The target is a colicin E3-like ribonuclease domain-containing protein from Photorhabdus.

Target sequence: MAAQVISSNGMIKDNRLTKLNNRDVYKGKDGYLYALDTQHGRFEQVHPKTGKHQGEVDMGMRPIDNSIDKSGSHDLKVK

Starting antibody Fv, numbered sequentially along each chain: VH: EVQLQQSGPELVRPGASMKISCKASGYTFTDYYMNWVKQSHGKNLEWIGLIFPAFDVASYNQKFKGKATLTVDKSSSTAYMELLSLTSEDSAVYYCARTDLFFTDEDSFQYWGQGTTLTVSS VL: QAVVTQESALTTSPGETVTLTCRSSTGAVDDDYIVNWVQEKPDHLFTGLIGGTSTRLPGVPARFSGSLIGDKAALTITGAQTEDEAIYFCALFYSRTWVFGGGTKLTVL

In silico complex, binder last:
Amino acid sequence: MAAQVISSNGMIKDNRLTKLNNRDVYKGKDGYLYALDTQHGRFEQVHPKTGKHQGEVDMGMRPIDNSIDKSGSHDLKVK
Amino acid sequence: EVQLQQSGPELVRPGASMKISCKASGYTFTDYYMNWVKQSHGKNLEWIGLIFPAFDVASYNQKFKGKATLTVDKSSSTAYMELLSLTSEDSAVYYCARTDLFFTDEDSFQYWGQGTTLTVSS
Amino acid sequence: QAVVTQESALTTSPGETVTLTCRSSTGAVDDDYIVNWVQEKPDHLFTGLIGGTSTRLPGVPARFSGSLIGDKAALTITGAQTEDEAIYFCALFYSRTWVFGGGTKLTVL
Repeated sequence: MAAQVISSNGMIKDNRLTKLNNRDVYKGKDGYLYALDTQHGRFEQVHPKTGKHQGEVDMGMRPIDNSIDKSGSHDLKVK
Repeated sequence: EVQLQQSGPELVRPGASMKISCKASGYTFTDYYMNWVKQSHGKNLEWIGLIFPAFDVASYNQKFKGKATLTVDKSSSTAYMELLSLTSEDSAVYYCARTDLFFTDEDSFQYWGQGTTLTVSS
Repeated sequence: QAVVTQESALTTSPGETVTLTCRSSTGAVDDDYIVNWVQEKPDHLFTGLIGGTSTRLPGVPARFSGSLIGDKAALTITGAQTEDEAIYFCALFYSRTWVFGGGTKLTVL
């Protein structure tokens, strides 16, 4: 399911960011970073320059409304 | 050179819908976001939303959900915005504007269309 | 939705340095934001000046610079010229959303 979404949307695993964050981090063609939410089968969408969580996307890459976690717990290190 | 050419001015009746086009040239259409911006007469700019053509996926300002629909035609390098259920408050000048991909180190409003004036009158 | 606030109007003279500011209701404008500056000249002529908070776009005169000062984003014009008379908007990217400021009308006399 998630592996098919990664493949069909041309997401590329970023090895540096994966190591930096101790979880799989992907670069999307749209410029965002993505990490899998294994509990809910969604992708956390993260801004590549700020590392700030922007919300979640579904398996069709559509933004999910009201999914932003401003607490910082879903942010990624990008430096 | 990068150009964004918008469709001409429109005069429409309340309750109608209408679609504005934005023809892009001078760059690879699928590599950049296309944004739409409303300028109300005598008022500030409002960001309506953006679309990433390669995915054909739009993201909207919450205020404009249900009002605006963003689409693209990749084969003609043209972005579209459809406005629904028009009222006099929708009378404004509307712009398309390109922003860079996040990976290019800039999220900027580099290039703007010339604007499309929409007048909604009875 | 966030409110982005700019000075409504500023007046300067040719050769002077002027700084326009951009403040967000959501908090300090810091490294967690992406800031753009655009110029509007008469008859709805929009031109990008600054992207990525501080990067001058191609063709933009060196007198324009973008920065963060205190809790605000700033556009500084060092040695203002009469052709710089325009309306200047900042735009902040925050939580999937671009939010424009109200615009600053700069008069150069």

All structures and binding effects here are computed predictions, not measurements.

With heavy-chain Y33F/S59G, the predicted association of this binder with the target deteriorates sharply. In the parent sequence, heavy-chain Y33 in CDR-H1 rests against target D30 and hydrogen-bonds to its backbone, while S59 in CDR-H2 only grazes target P63. The mutations remove a hydroxyl and make the backbone more flexible, respectively. The mutant has no reliable bound structure, and their effects cannot be separated.

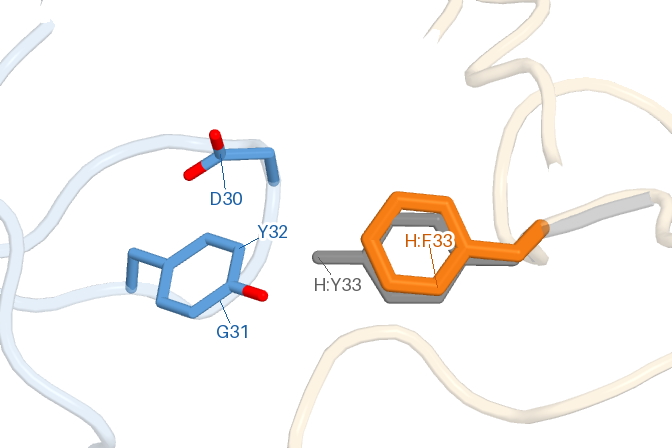
Heavy-chain Y33F overlaid on the parent's pose near target D30, G31 and Y32, with the old side chain gray, the new one orange and target residues blue. These views use one predicted model apiece and draw its polar contacts as dashes; only those that persist from model to model count as bonds in the text.

When you put light-chain Y33V/R96Y into the binder, predicted affinity for the target falls steeply. Light-chain Y33 in CDR-L1 hardly reaches target T50, but R96 in CDR-L3 is extensively engaged. It hydrogen-bonds to target Q45 and the backbone of Q54, E56 and I64, and lies against Q54, G55 and P63. The mutant cannot be placed with confidence. Losing this network is the likelier cause, although both positions change together.

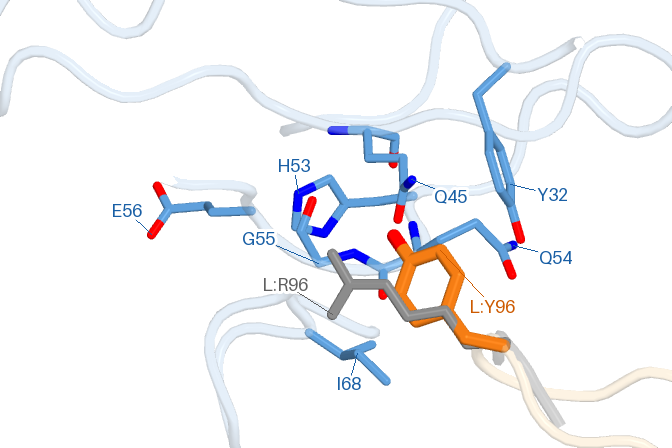
Light-chain R96Y overlaid on the parent's pose near target Q45, Q54, G55 and E56.

Predicted affinity for the light-chain R96T variant goes far down. This mutation alone is enough to leave the binding mode uncertain. Threonine is probably too short, and has too few hydrogen-bond donors, to span the target groups that arginine's guanidinium reaches.

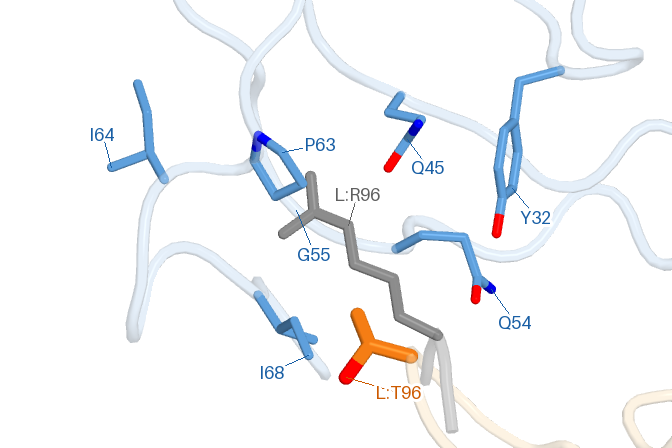
Light-chain R96T overlaid on the parent's pose near target Q45, Q54, P63 and I64.

With heavy-chain F55Q and light-chain R96K, the modelled association becomes much weaker. Heavy-chain F55 in CDR-H2 covers target K29, D30 and M61, and glutamine gives up that aromatic surface. Lysine keeps the charge at light-chain 96 but lacks arginine's flat array of donors. No dependable pose emerges, and either mutation could be responsible. The parent sequence is still the starting antibody.

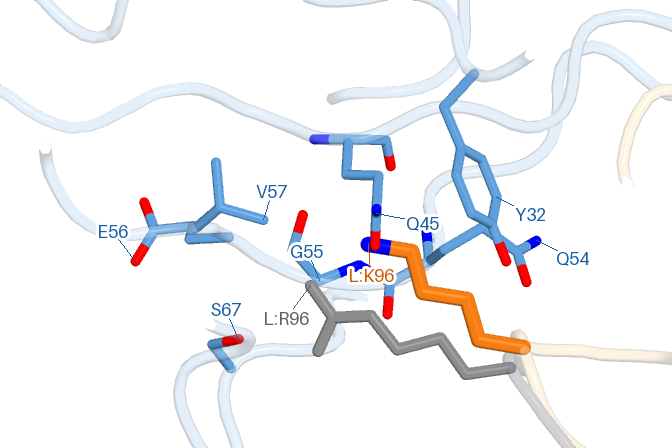
Light-chain R96K overlaid on the parent's pose near target Q45, Q54, G55 and E56.

When you put light-chain S95L into the binder, predicted affinity for the target rises. The serine in CDR-L3 only brushes target Q54 and I68, whereas leucine settles against K52, I68 and K70. It plausibly buries nonpolar surface on the isoleucine and the lysines' carbon chains. Elsewhere, heavy-chain D107 gains a salt bridge to target K49, and light-chain R96 loses its bond to target I64. S95L enters the parent sequence.

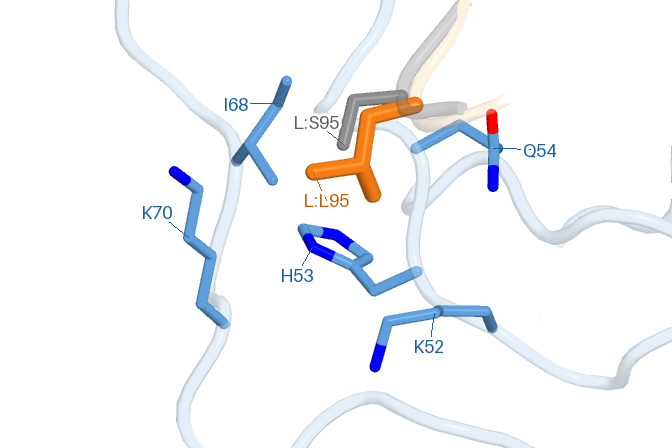
Light-chain S95L with target K52, Q54, I68 and K70.

Predicted affinity for the heavy-chain F55Y variant goes up substantially. Tyrosine keeps the ring's contacts with target N9, K29, D30 and M61 and adds hydrogen bonds to the backbone of N9 and K29. The gain likely comes from adding polar bonds without giving up packing. Heavy-chain F103 also picks up target Y32 and H47 and a backbone hydrogen bond to K49, while the D107 salt bridge and light-chain I34's contacts disappear. F55Y is carried forward.

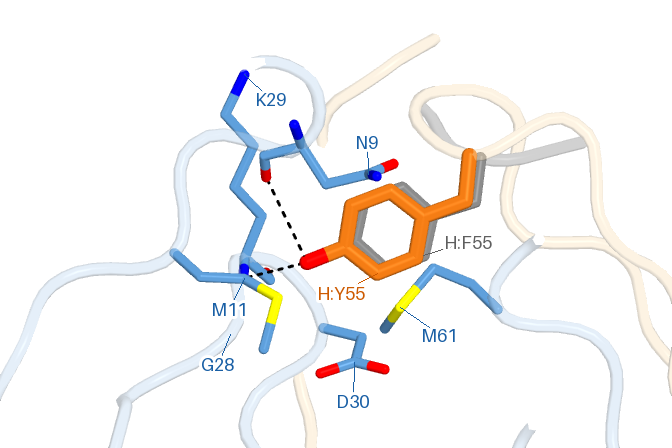
Heavy-chain F55Y with target N9, K29, D30 and M61.

With heavy-chain F103Y, the predicted association seems to hold. In CDR-H3, F103 touches target G31, Y32, H47, P48 and K49, while tyrosine touches only K27 and G31 and lacks the bond to K49. Light-chain I34 and F93 gain contact with target H47, which may compensate. The parent sequence keeps phenylalanine.

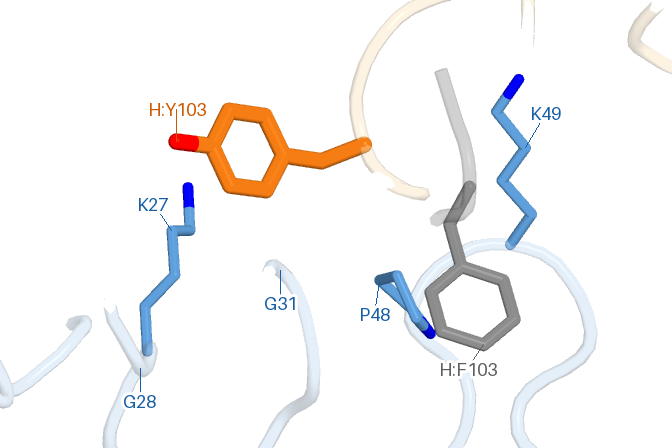
Heavy-chain F103Y near target K27, G31, P48 and K49, with the parent overlaid on the mutant's pose.

When you put light-chain D31E into the binder, computed affinity for the target falls. The aspartate in CDR-L1 sits at the fringe of target H47 and T50, and the longer glutamate leans on T50 with the same charge. These contacts do not explain the loss. D31 stays.

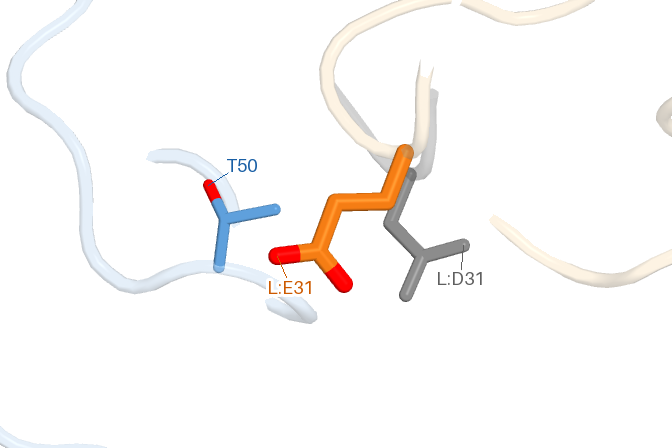
Light-chain D31E with target T50.

Predicted affinity for the variant with heavy-chain F52Y and light-chain L95F goes down. Tyrosine at heavy-chain 52 in CDR-H2 keeps the contacts with target K29 and D30 and adds a hydrogen bond to the K29 backbone. Light-chain 95, which in this parent touches target Q54 and I68, now meets H53, I68 and K70. Light-chain D32 loses its hydrogen bond to target T50. The bulkier side chains may shift the fit, but neither can be singled out, and neither is kept.

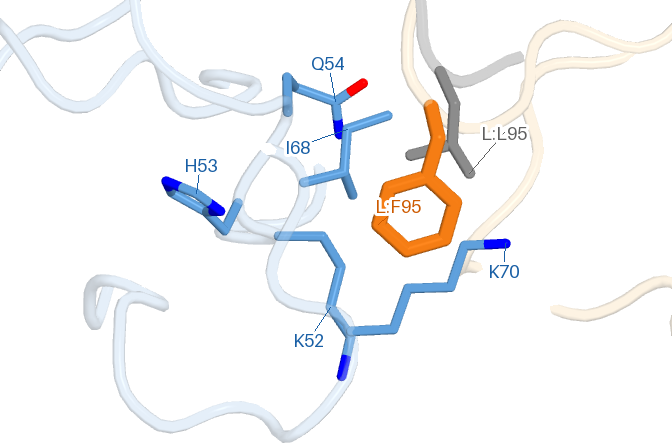
Light-chain L95F with target H53, Q54, I68 and K70.

With heavy-chain L101Y, the modelled association seems to deteriorate. Leucine in CDR-H3 sits against target D30, whereas tyrosine loses that contact and only skims K29. The larger, stiffer ring probably cannot occupy the same space, and L101 remains.

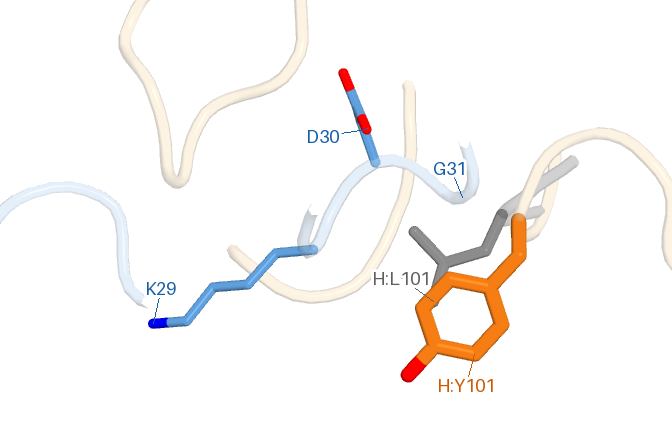
Heavy-chain L101Y with target K29, D30 and G31.

When you put light-chain R96Y alone into the binder, predicted affinity for the target drops heavily. Even with S95L and F55Y present, the mutant has no trustworthy pose. Tyrosine offers bulk and one hydroxyl, which apparently cannot replace arginine's bonds to target Q45, Q54, E56 and I64. R96 is retained.

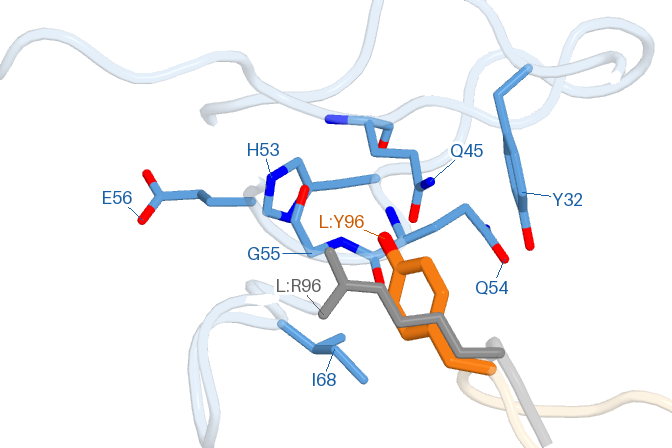
Light-chain R96Y overlaid on the parent's pose near target Y32, Q45, Q54 and E56.

Predicted affinity for the variant with heavy-chain F52L and light-chain L95M goes far down. Leucine at heavy-chain 52 makes no consistent target contact where the ring covered K29 and D30. Methionine at light-chain 95 still reaches target Q54 and I68. Heavy-chain F102 gains a backbone hydrogen bond to target D30, and F103 loses its bond to target K49. The missing ring is the most visible loss, and the parent sequence is unchanged.

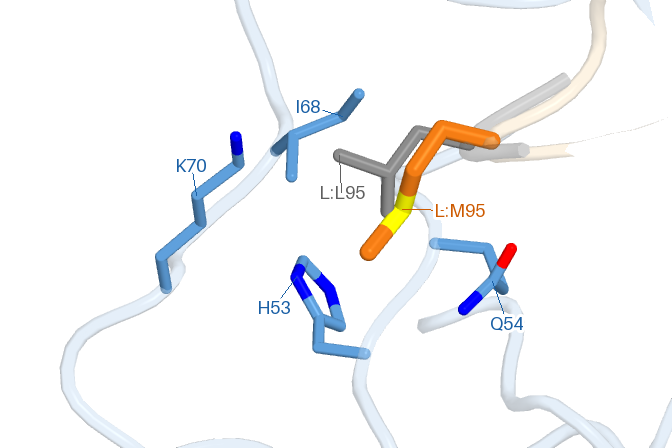
Light-chain L95M near target H53, Q54, I68 and K70.

With light-chain L95M alone, the predicted association weakens. Methionine touches the same target residues as leucine, Q54 and I68, so the contacts give no explanation, though its greater flexibility might carry a cost. The drop is smaller than in the preceding mutant, suggesting that heavy-chain F52L adds a penalty of its own. L95 stays.

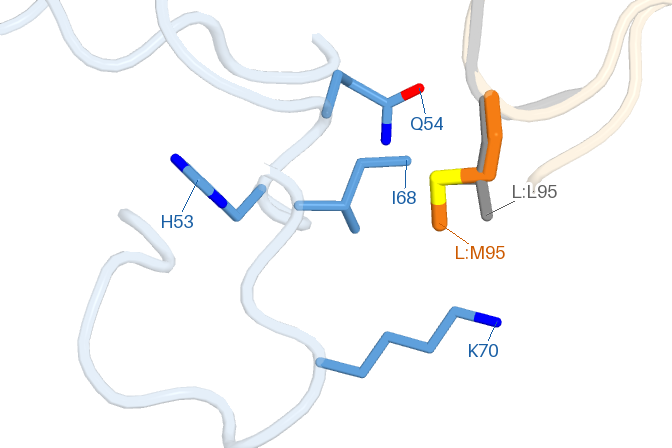
Light-chain L95M with target Q54, I68 and their neighbors.

When you put heavy-chain Y33L/V57A into the binder, predicted affinity for the target rises. Leucine at heavy-chain 33 gives up the hydrogen bond to target D30 and has no stable contact. Alanine at 57 in CDR-H2 keeps target M61 but releases R62. Meanwhile, heavy-chain S59 meets target P63, and F102 lies against target D30 with a backbone-to-backbone hydrogen bond, although Y55 loses its bond to target N9. Smaller side chains may let the loops settle differently, but neither mutation can be credited alone. Both join the parent sequence.

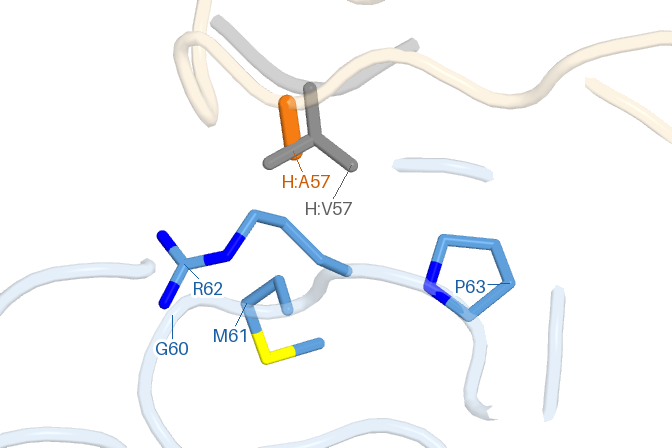
Heavy-chain V57A with target M61, R62 and P63.

Predicted affinity for the heavy-chain F103Y variant of this new parent goes down. Tyrosine again lies by target K27 and G31, leaving Y32, H47, P48 and the bond to K49. Heavy-chain Y55 regains its bond to target N9, but A57, S59 and F102 lose their contacts with target M61, P63 and D30, respectively. The hydroxyl seems to favor another ring placement, which costs more here than in the earlier parent. F103 stays.

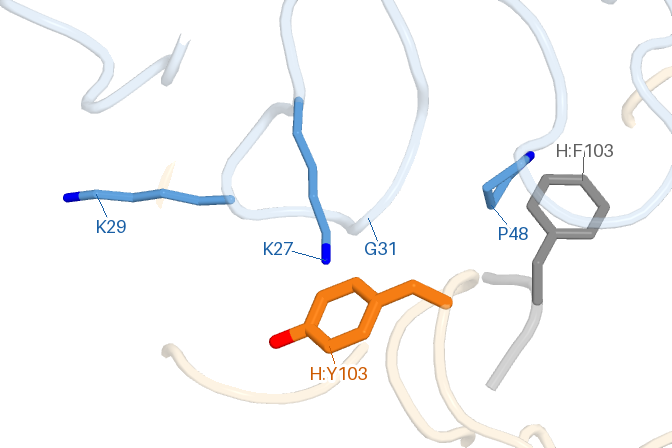
Heavy-chain F103Y near target K27, G31 and P48, with the parent overlaid on the mutant's pose.

With heavy-chain A54L/F103Y, the modelled association seems to deteriorate. Leucine in CDR-H2 reaches target K29, which alanine scarcely touches, but Y103 contacts only target G31. The surrounding contacts shift as they do with F103Y alone, so the added packing does not appear to offset that mutation. Neither is adopted.

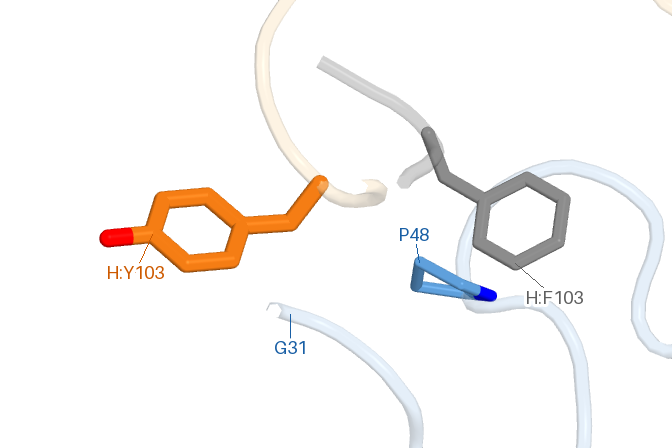
Heavy-chain F103Y near target G31 and P48, with the parent overlaid on the mutant's pose.

The best design carries heavy-chain Y33L/F55Y/V57A and light-chain S95L. It has a confidently modelled interface and is predicted to bind far better than the starting antibody.

Final sequence: VH: EVQLQQSGPELVRPGASMKISCKASGYTFTDYLMNWVKQSHGKNLEWIGLIFPAYDAASYNQKFKGKATLTVDKSSSTAYMELLSLTSEDSAVYYCARTDLFFTDEDSFQYWGQGTTLTVSS VL: QAVVTQESALTTSPGETVTLTCRSSTGAVDDDYIVNWVQEKPDHLFTGLIGGTSTRLPGVPARFSGSLIGDKAALTITGAQTEDEAIYFCALFYLRTWVFGGGTKLTVL

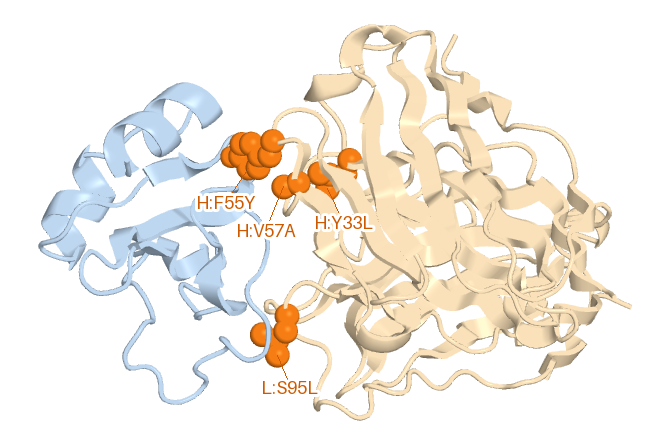
The final complex, with the target pale blue, the binder pale orange and side chains that differ from the start shown as orange spheres.

Against this target, the predictions favor arginine at light-chain 96, bonding to target Q45 and the backbone of Q54, E56 and I64, with leucine beside it at 95 against target Q54 and I68. Around target K29, D30 and M61, they favor phenylalanine at heavy-chain 52, leucine at 101, and tyrosine at 55, which both packs and bonds to the target backbone. Heavy-chain F102 and F103 cover target D30, Y32, H47 and P48 and add backbone hydrogen bonds. Smaller residues at heavy-chain 33 and 57 are favored as a pair. Salt bridges from heavy-chain K65 to target D65 and from light-chain D32 to target K52 are present in both the starting and final models, though neither position is mutated.

The predictions most strongly disfavor replacing light-chain R96. They also weigh against methionine at light-chain 95, glutamate at light-chain 31, tyrosine at heavy-chain 101 and, probably, losing the ring at heavy-chain 52. Tyrosine at heavy-chain 103 is neutral at best, so an added hydroxyl seems most useful where, as at heavy-chain 55, the ring keeps its packing and finds a backbone partner.